Student: How does the starting design sit on its target?

Target, a bacterial T9SS type A sorting domain-containing protein: MTYQFVPYACDSTWMITSTREIDKEKVKIYPNPTNEMVHIDGINTDVEYQLYSLSSQIIKQGTTTNKAIDLENAGFFILKVKVDGKWIIKSVVKIE

Starting nanobody, numbered sequentially along the chain: EVQLVESGGGLVQAGGSLRLSCVASGIEDPLEMMAWYRQPPGNERDWVATIYKSKTAYADSVKGRFTVSRDNAKNTLYLQMNSLEPEDTATYYCWDALHDIWGQGTLVTVSS

Tutor: The binder's Met33, Tyr52 and Leu98 cover a largely hydrophobic strand surface that includes target Phe76, Ile78 and Ile89. Its Trp47, Thr50 and Trp95 meet the target loop from Leu54 to Ser56, while its Asp29 forms salt bridges with target Lys24 and Lys86. All structures and outcomes here are computed predictions, not measurements.

Student: What does the first trial, D29T+Y52F+D100S, do?

Tutor: Predicted binding is essentially unchanged, so the start remains the running best. Thr29 loses the salt bridges, and Phe52 keeps the ring's packing but drops a hydrogen bond to the backbone of target Ser91. Ser100 gains one to target Lys80, so losses and gains may offset.

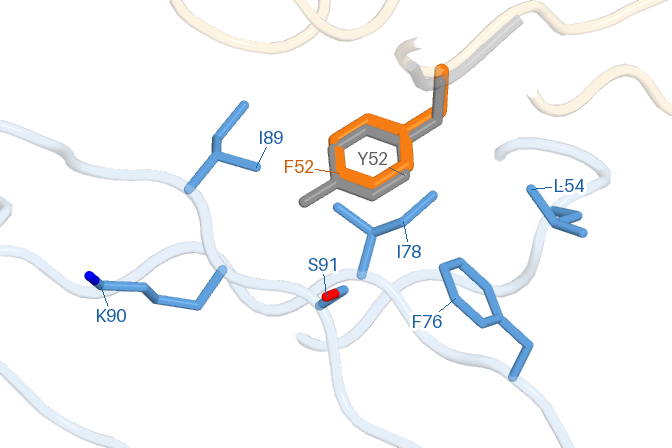
Y52F near target Phe76, Ile78, Ile89 and Ser91, with the old side chain gray, the new one orange and target residues blue. Only one of the repeated predictions is pictured each time, with dashes for its possible hydrogen bonds; the discussion ignores those that don't recur across predictions.

Student: And M33Y?

Tutor: It is predicted to weaken binding greatly, leaving no reliable pose. Met33 nestles against target Tyr52, Ser56 and Ile78, where a rigid ring may fit less easily than a flexible chain.

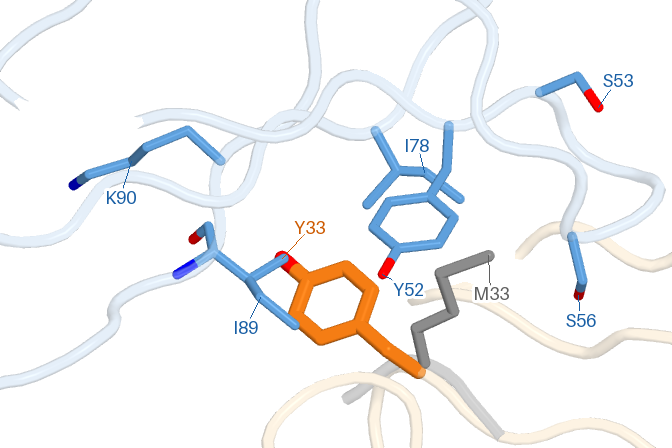
M33Y, overlaid on the earlier pose, near target Tyr52, Ser56 and Ile78.

Student: What about D29E+E32Y+A97Y?

Tutor: This variant badly underperforms in silico, and its placement is uncertain. Glu32 only grazed target Ile89, while Ala97 hydrogen-bonded through its backbone to target Lys80. The added rings might crowd the interface, but no edit can be singled out.

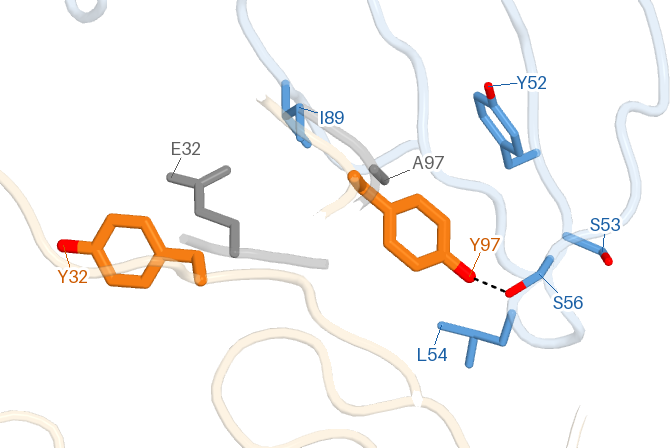
A97Y and E32Y with target Tyr52, Leu54 and Ile89.

Student: How does A57D fare?

Tutor: It is predicted to destabilize the complex severely, with no dependable pose. Ala57 rested against target Leu54, but that contact alone does not explain so large an effect.

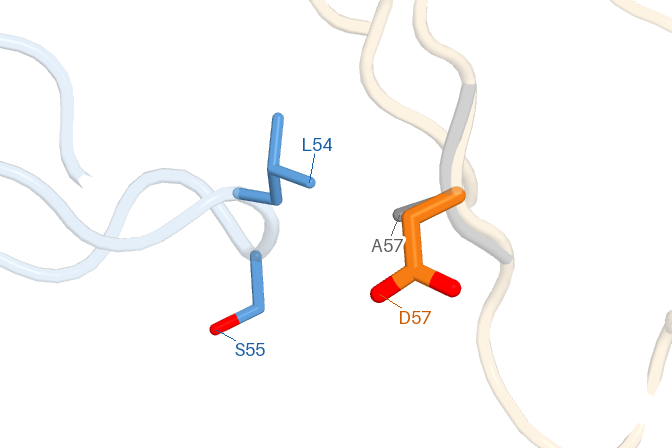
A57D, overlaid on the earlier pose, beside target Leu54 and Ser55.

Student: What happens with Y52T?

Tutor: It is predicted to weaken binding sharply, and no convincing pose emerges. The binder's ring spanned target Phe76, Ile78, Ile89 and Ser91, a patch threonine is probably too short to cover.

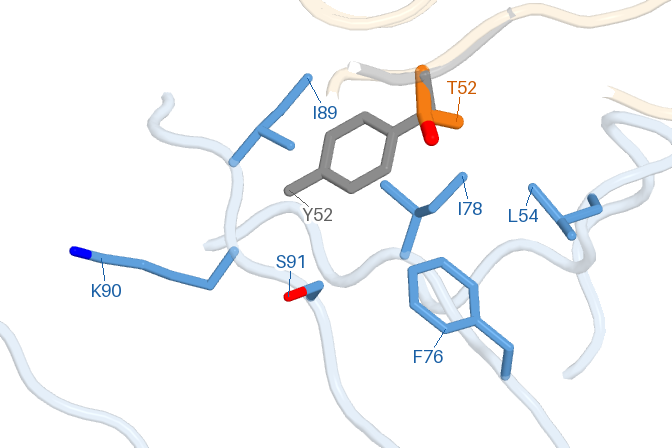
Y52T, overlaid on the earlier pose, near target Phe76, Ile78 and Ile89.

Student: And K53E?

Tutor: It outperforms the start in silico and becomes the running best. Neither side chain keeps a steady hold on the target, and binder Asp29 loses its salt bridge to target Lys24, so the contacts don't explain the gain.

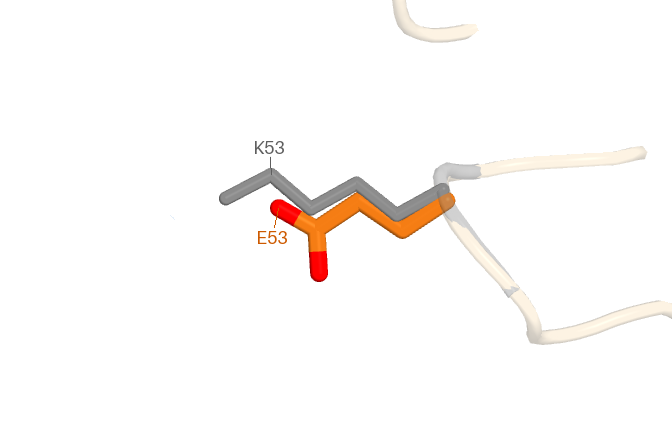
K53E, with no target residue close enough to be drawn.

Student: What does Y52I do on that design?

Tutor: It is predicted to weaken binding. Ile52 retains target Ile78 but loses Phe76, Ile89 and Ser91. Hydrophobicity alone seems insufficient without a ring's broad face.

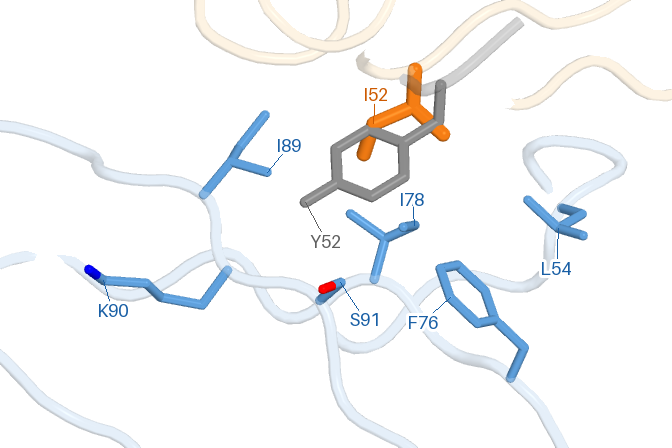
Y52I facing target Phe76, Ile78, Ile89 and Ser91.

Student: How about D29G+Y52F+A97G?

Tutor: The combination is predicted to stabilize the complex, and joins K53E in the running best. Phe52 extends the ring's packing to target Lys90, Gly97 preserves the backbone bond to target Lys80, and position 29 is unengaged before and after. Binder Met33 now reaches target Ile89, and the backbone of binder Leu98 also bonds to Lys80. The glycines may let the loops settle closer, though no edit earns the credit alone.

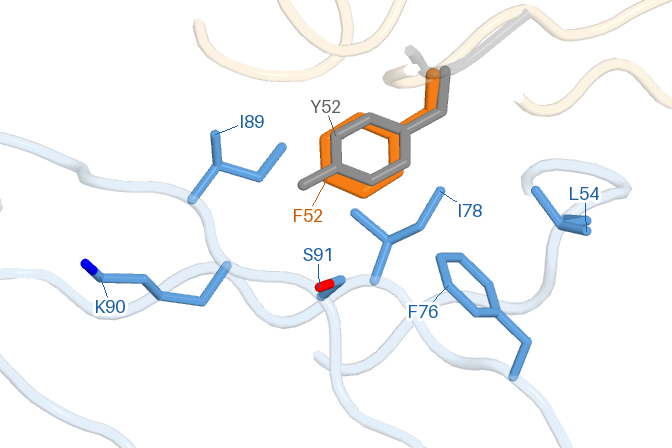
Y52F with target Phe76, Ile78, Ile89 and Lys90.

Student: What comes of E32I+T50S+F52R?

Tutor: It underperforms the running best by a wide margin in silico, with no trustworthy pose. Ile32 cannot keep Glu32's salt bridge to target Lys24, Ser50 lacks the methyl of a threonine that lay against target Leu54, and Arg52 brings charge to the hydrophobic patch. Any of these could contribute.

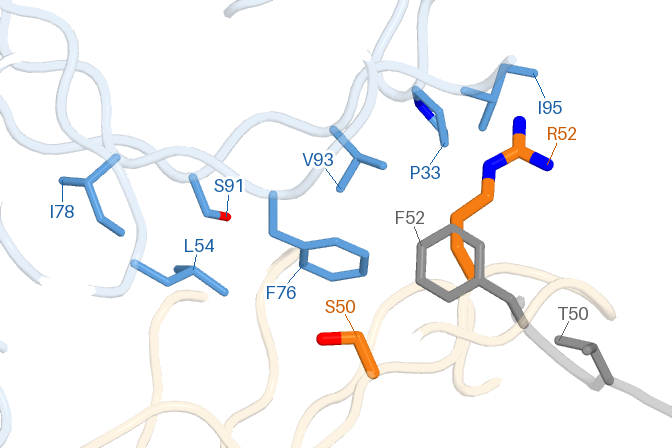
F52R and T50S with target Leu54, Phe76 and Ile78.

Student: And E28D+A57D+H99Y?

Tutor: These edits are predicted to strengthen binding, and all carry forward in the running best. Glu28 had no lasting contact, whereas the shorter Asp28 hydrogen-bonds to target Ser18 and Arg20 and lies against that arginine. Binder Pro30 gains contacts with target Arg20 and Glu21, and binder Glu32 packs against Arg20, which Tyr99 merely brushes. This grip on the helix plausibly explains the gain, though no edit is isolated. Asp57 still meets target Leu54, so the earlier cost of A57D apparently depends on context.

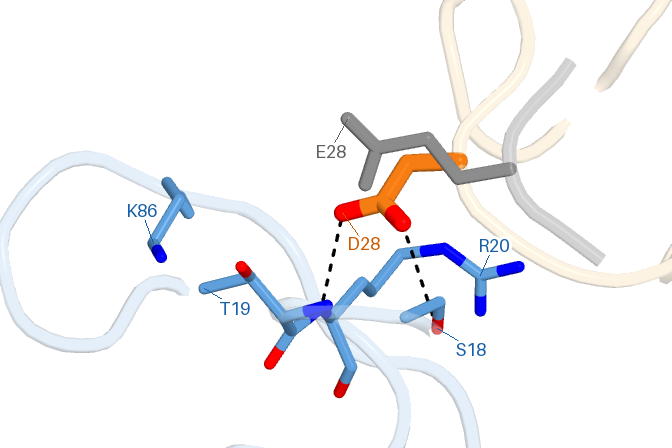
E28D near target Ser18, Thr19 and Arg20.

Student: What about D28F+G29A+T56V?

Tutor: They are predicted to destabilize the complex substantially. Phe28 loses the bonds to target Ser18 and Arg20, and binder Pro30 lets go of the helix. Ala29 and Val56 give up only marginal contacts, so the lost polar anchor is the likeliest cause.

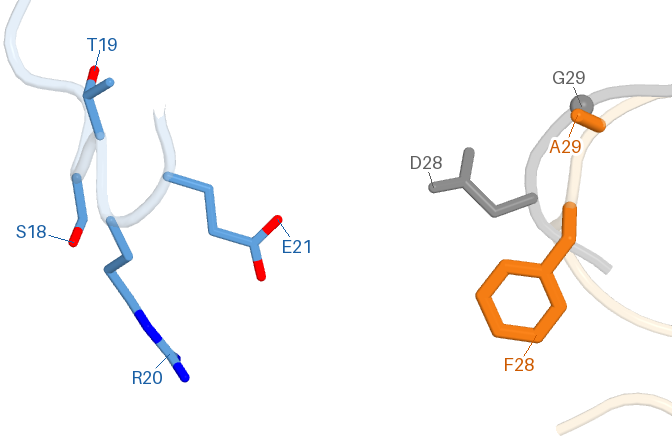
D28F and G29A near target Ser18, Arg20 and Glu21.

Student: How does D57S compare?

Tutor: It performs about equally in silico, and Asp57 stays. Ser57 keeps the packing against target Leu54 and adds a hydrogen bond to its backbone, without evident benefit.

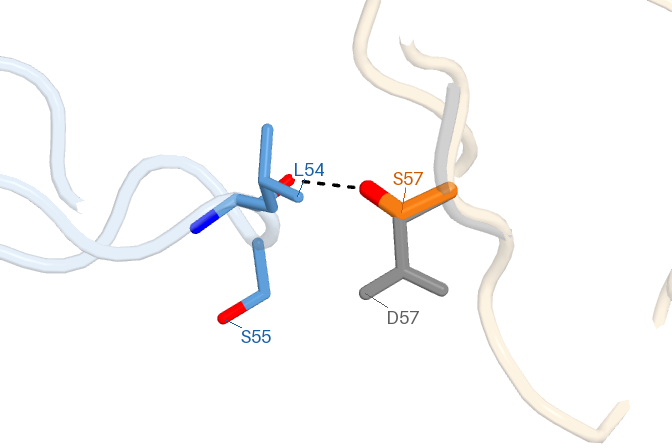
D57S beside target Leu54 and Ser55.

Student: And F52E+L98V+Y99F?

Tutor: Binding is predicted to weaken drastically, and the pose is unresolved. Glu52 puts a carboxylate where the ring covered hydrophobic residues, while Val98 shortens a side chain that reached target Arg20, Trp87, Ile88 and Ile89. Both are plausible causes; Tyr99 had little contact to lose.

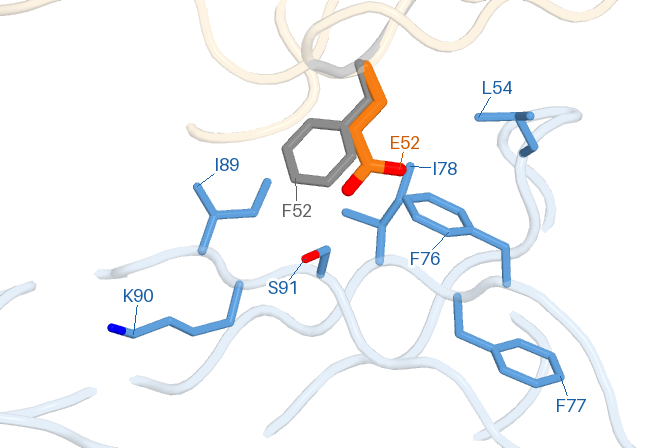
F52E, overlaid on the earlier pose, near target Phe76, Ile78 and Ile89.

Student: What does G97Q do?

Tutor: It is predicted to destabilize the complex markedly, leaving the binder without a clear placement. Gly97 bonds to target Lys80 through its backbone, and that close approach may leave no room for glutamine.

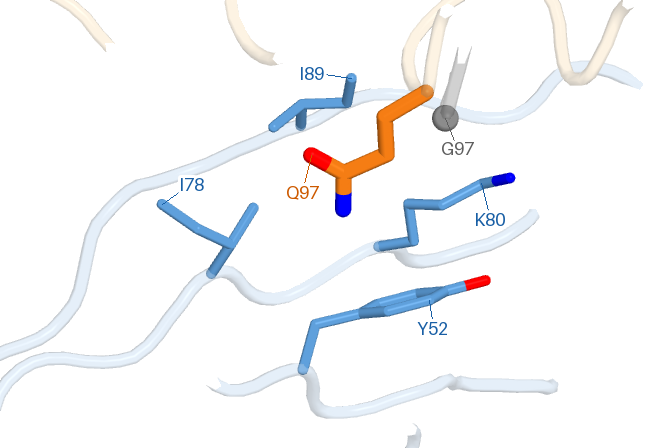
G97Q with target Tyr52, Ile78 and Lys80.

Student: And G97R?

Tutor: It too underperforms heavily in silico, without a credible pose. Arginine adds bulk and puts positive charge near target Lys80. Since neutral glutamine also fares poorly, size is the simpler inference.

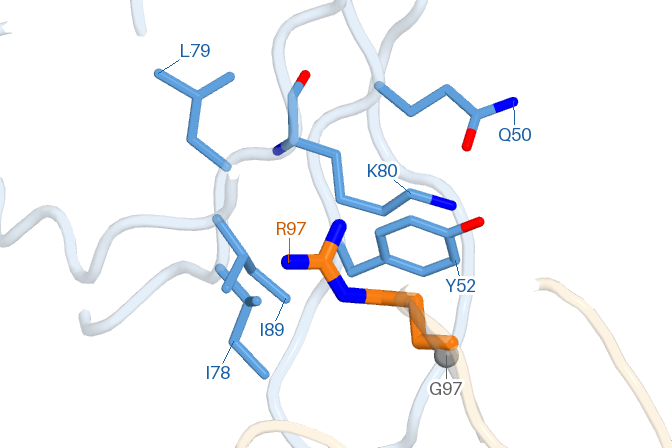
G97R, overlaid on the earlier pose, near target Tyr52, Ile78 and Lys80.

Student: What happens with D28S+G29D+L98W?

Tutor: The set is predicted to weaken binding greatly, and no firm pose is found. Ser28 removes the carboxylate by target Ser18 and Arg20, Asp29 replaces a glycine that skimmed them, and Trp98 may be too large beside target Trp87 and Ile89. Their effects cannot be separated.

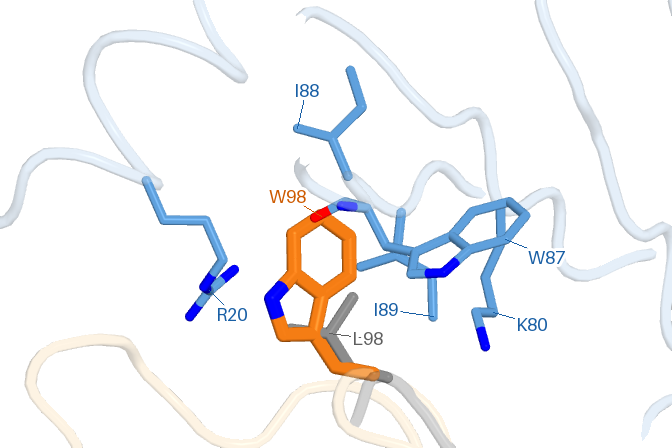
L98W, overlaid on the earlier pose, near target Arg20, Trp87 and Ile89.

Student: How about D28L+D57N+L98I?

Tutor: It strongly underperforms in silico. Leu28 loses the helix contacts, and binder Glu32 loses its salt bridge to target Arg20. Ile98 keeps target Lys80 and Ile89 but not Arg20, Trp87 or Ile88, while Asn57 still meets target Leu54. A new bond from binder Tyr37 to the backbone of target Ser56 apparently cannot compensate.

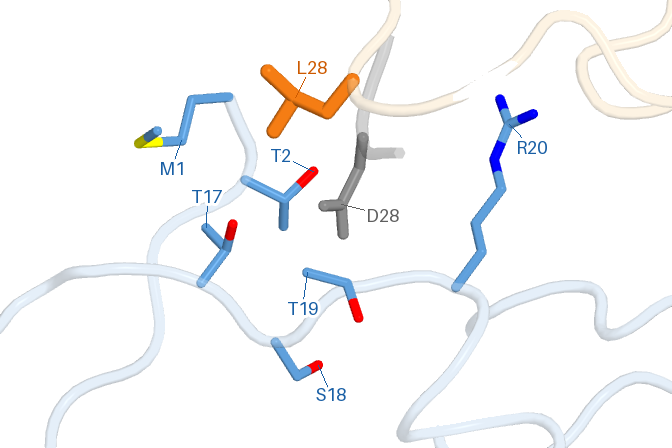
D28L near target Ser18, Thr19 and Arg20.

Student: Which design comes out best overall?

Tutor: The one carrying E28D+D29G+Y52F+K53E+A57D+A97G+H99Y. It far outperforms the start in silico, and its interface is predicted with confidence.

Final design: EVQLVESGGGLVQAGGSLRLSCVASGIDGPLEMMAWYRQPPGNERDWVATIFESKTDYADSVKGRFTVSRDNAKNTLYLQMNSLEPEDTATYYCWDGLYDIWGQGTLVTVSS

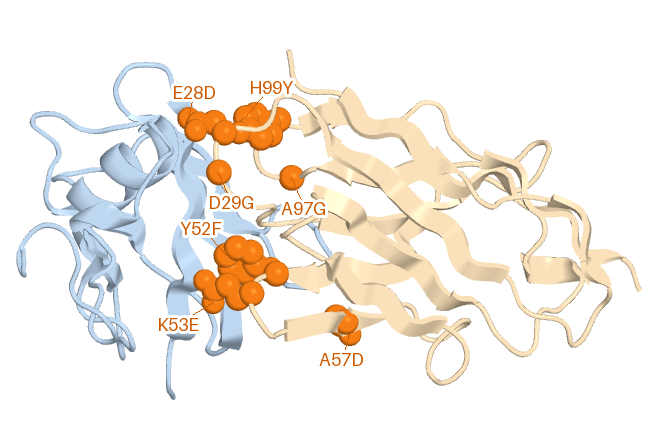
The whole final complex, with the target pale blue, the binder pale orange and side chains that differ from the start as orange spheres.

Student: So what does this target want from a binder?

Tutor: The predictions favor an aromatic ring at binder position 52 over target Phe76, Ile78 and Ile89, with flexible Met33 and Leu98 covering the adjoining strand surface. Position 97 should stay tiny, apparently so that the backbone can approach target Lys80. Acidic Asp28 and Glu32, helped by Pro30, hold the region around target Arg20, while binder Trp47, Thr50 and Trp95 hold the target's Leu54 to Ser56 loop. Position 57 accepts aspartate or serine in the final setting, and glutamate is favored over lysine at 53 for reasons the contacts leave open.

The predictions argue against nonaromatic residues at binder position 52, tyrosine at 33 and long side chains at 97. Replacing Asp28 or Leu98 also looks costly, although those edits only ever appear alongside others.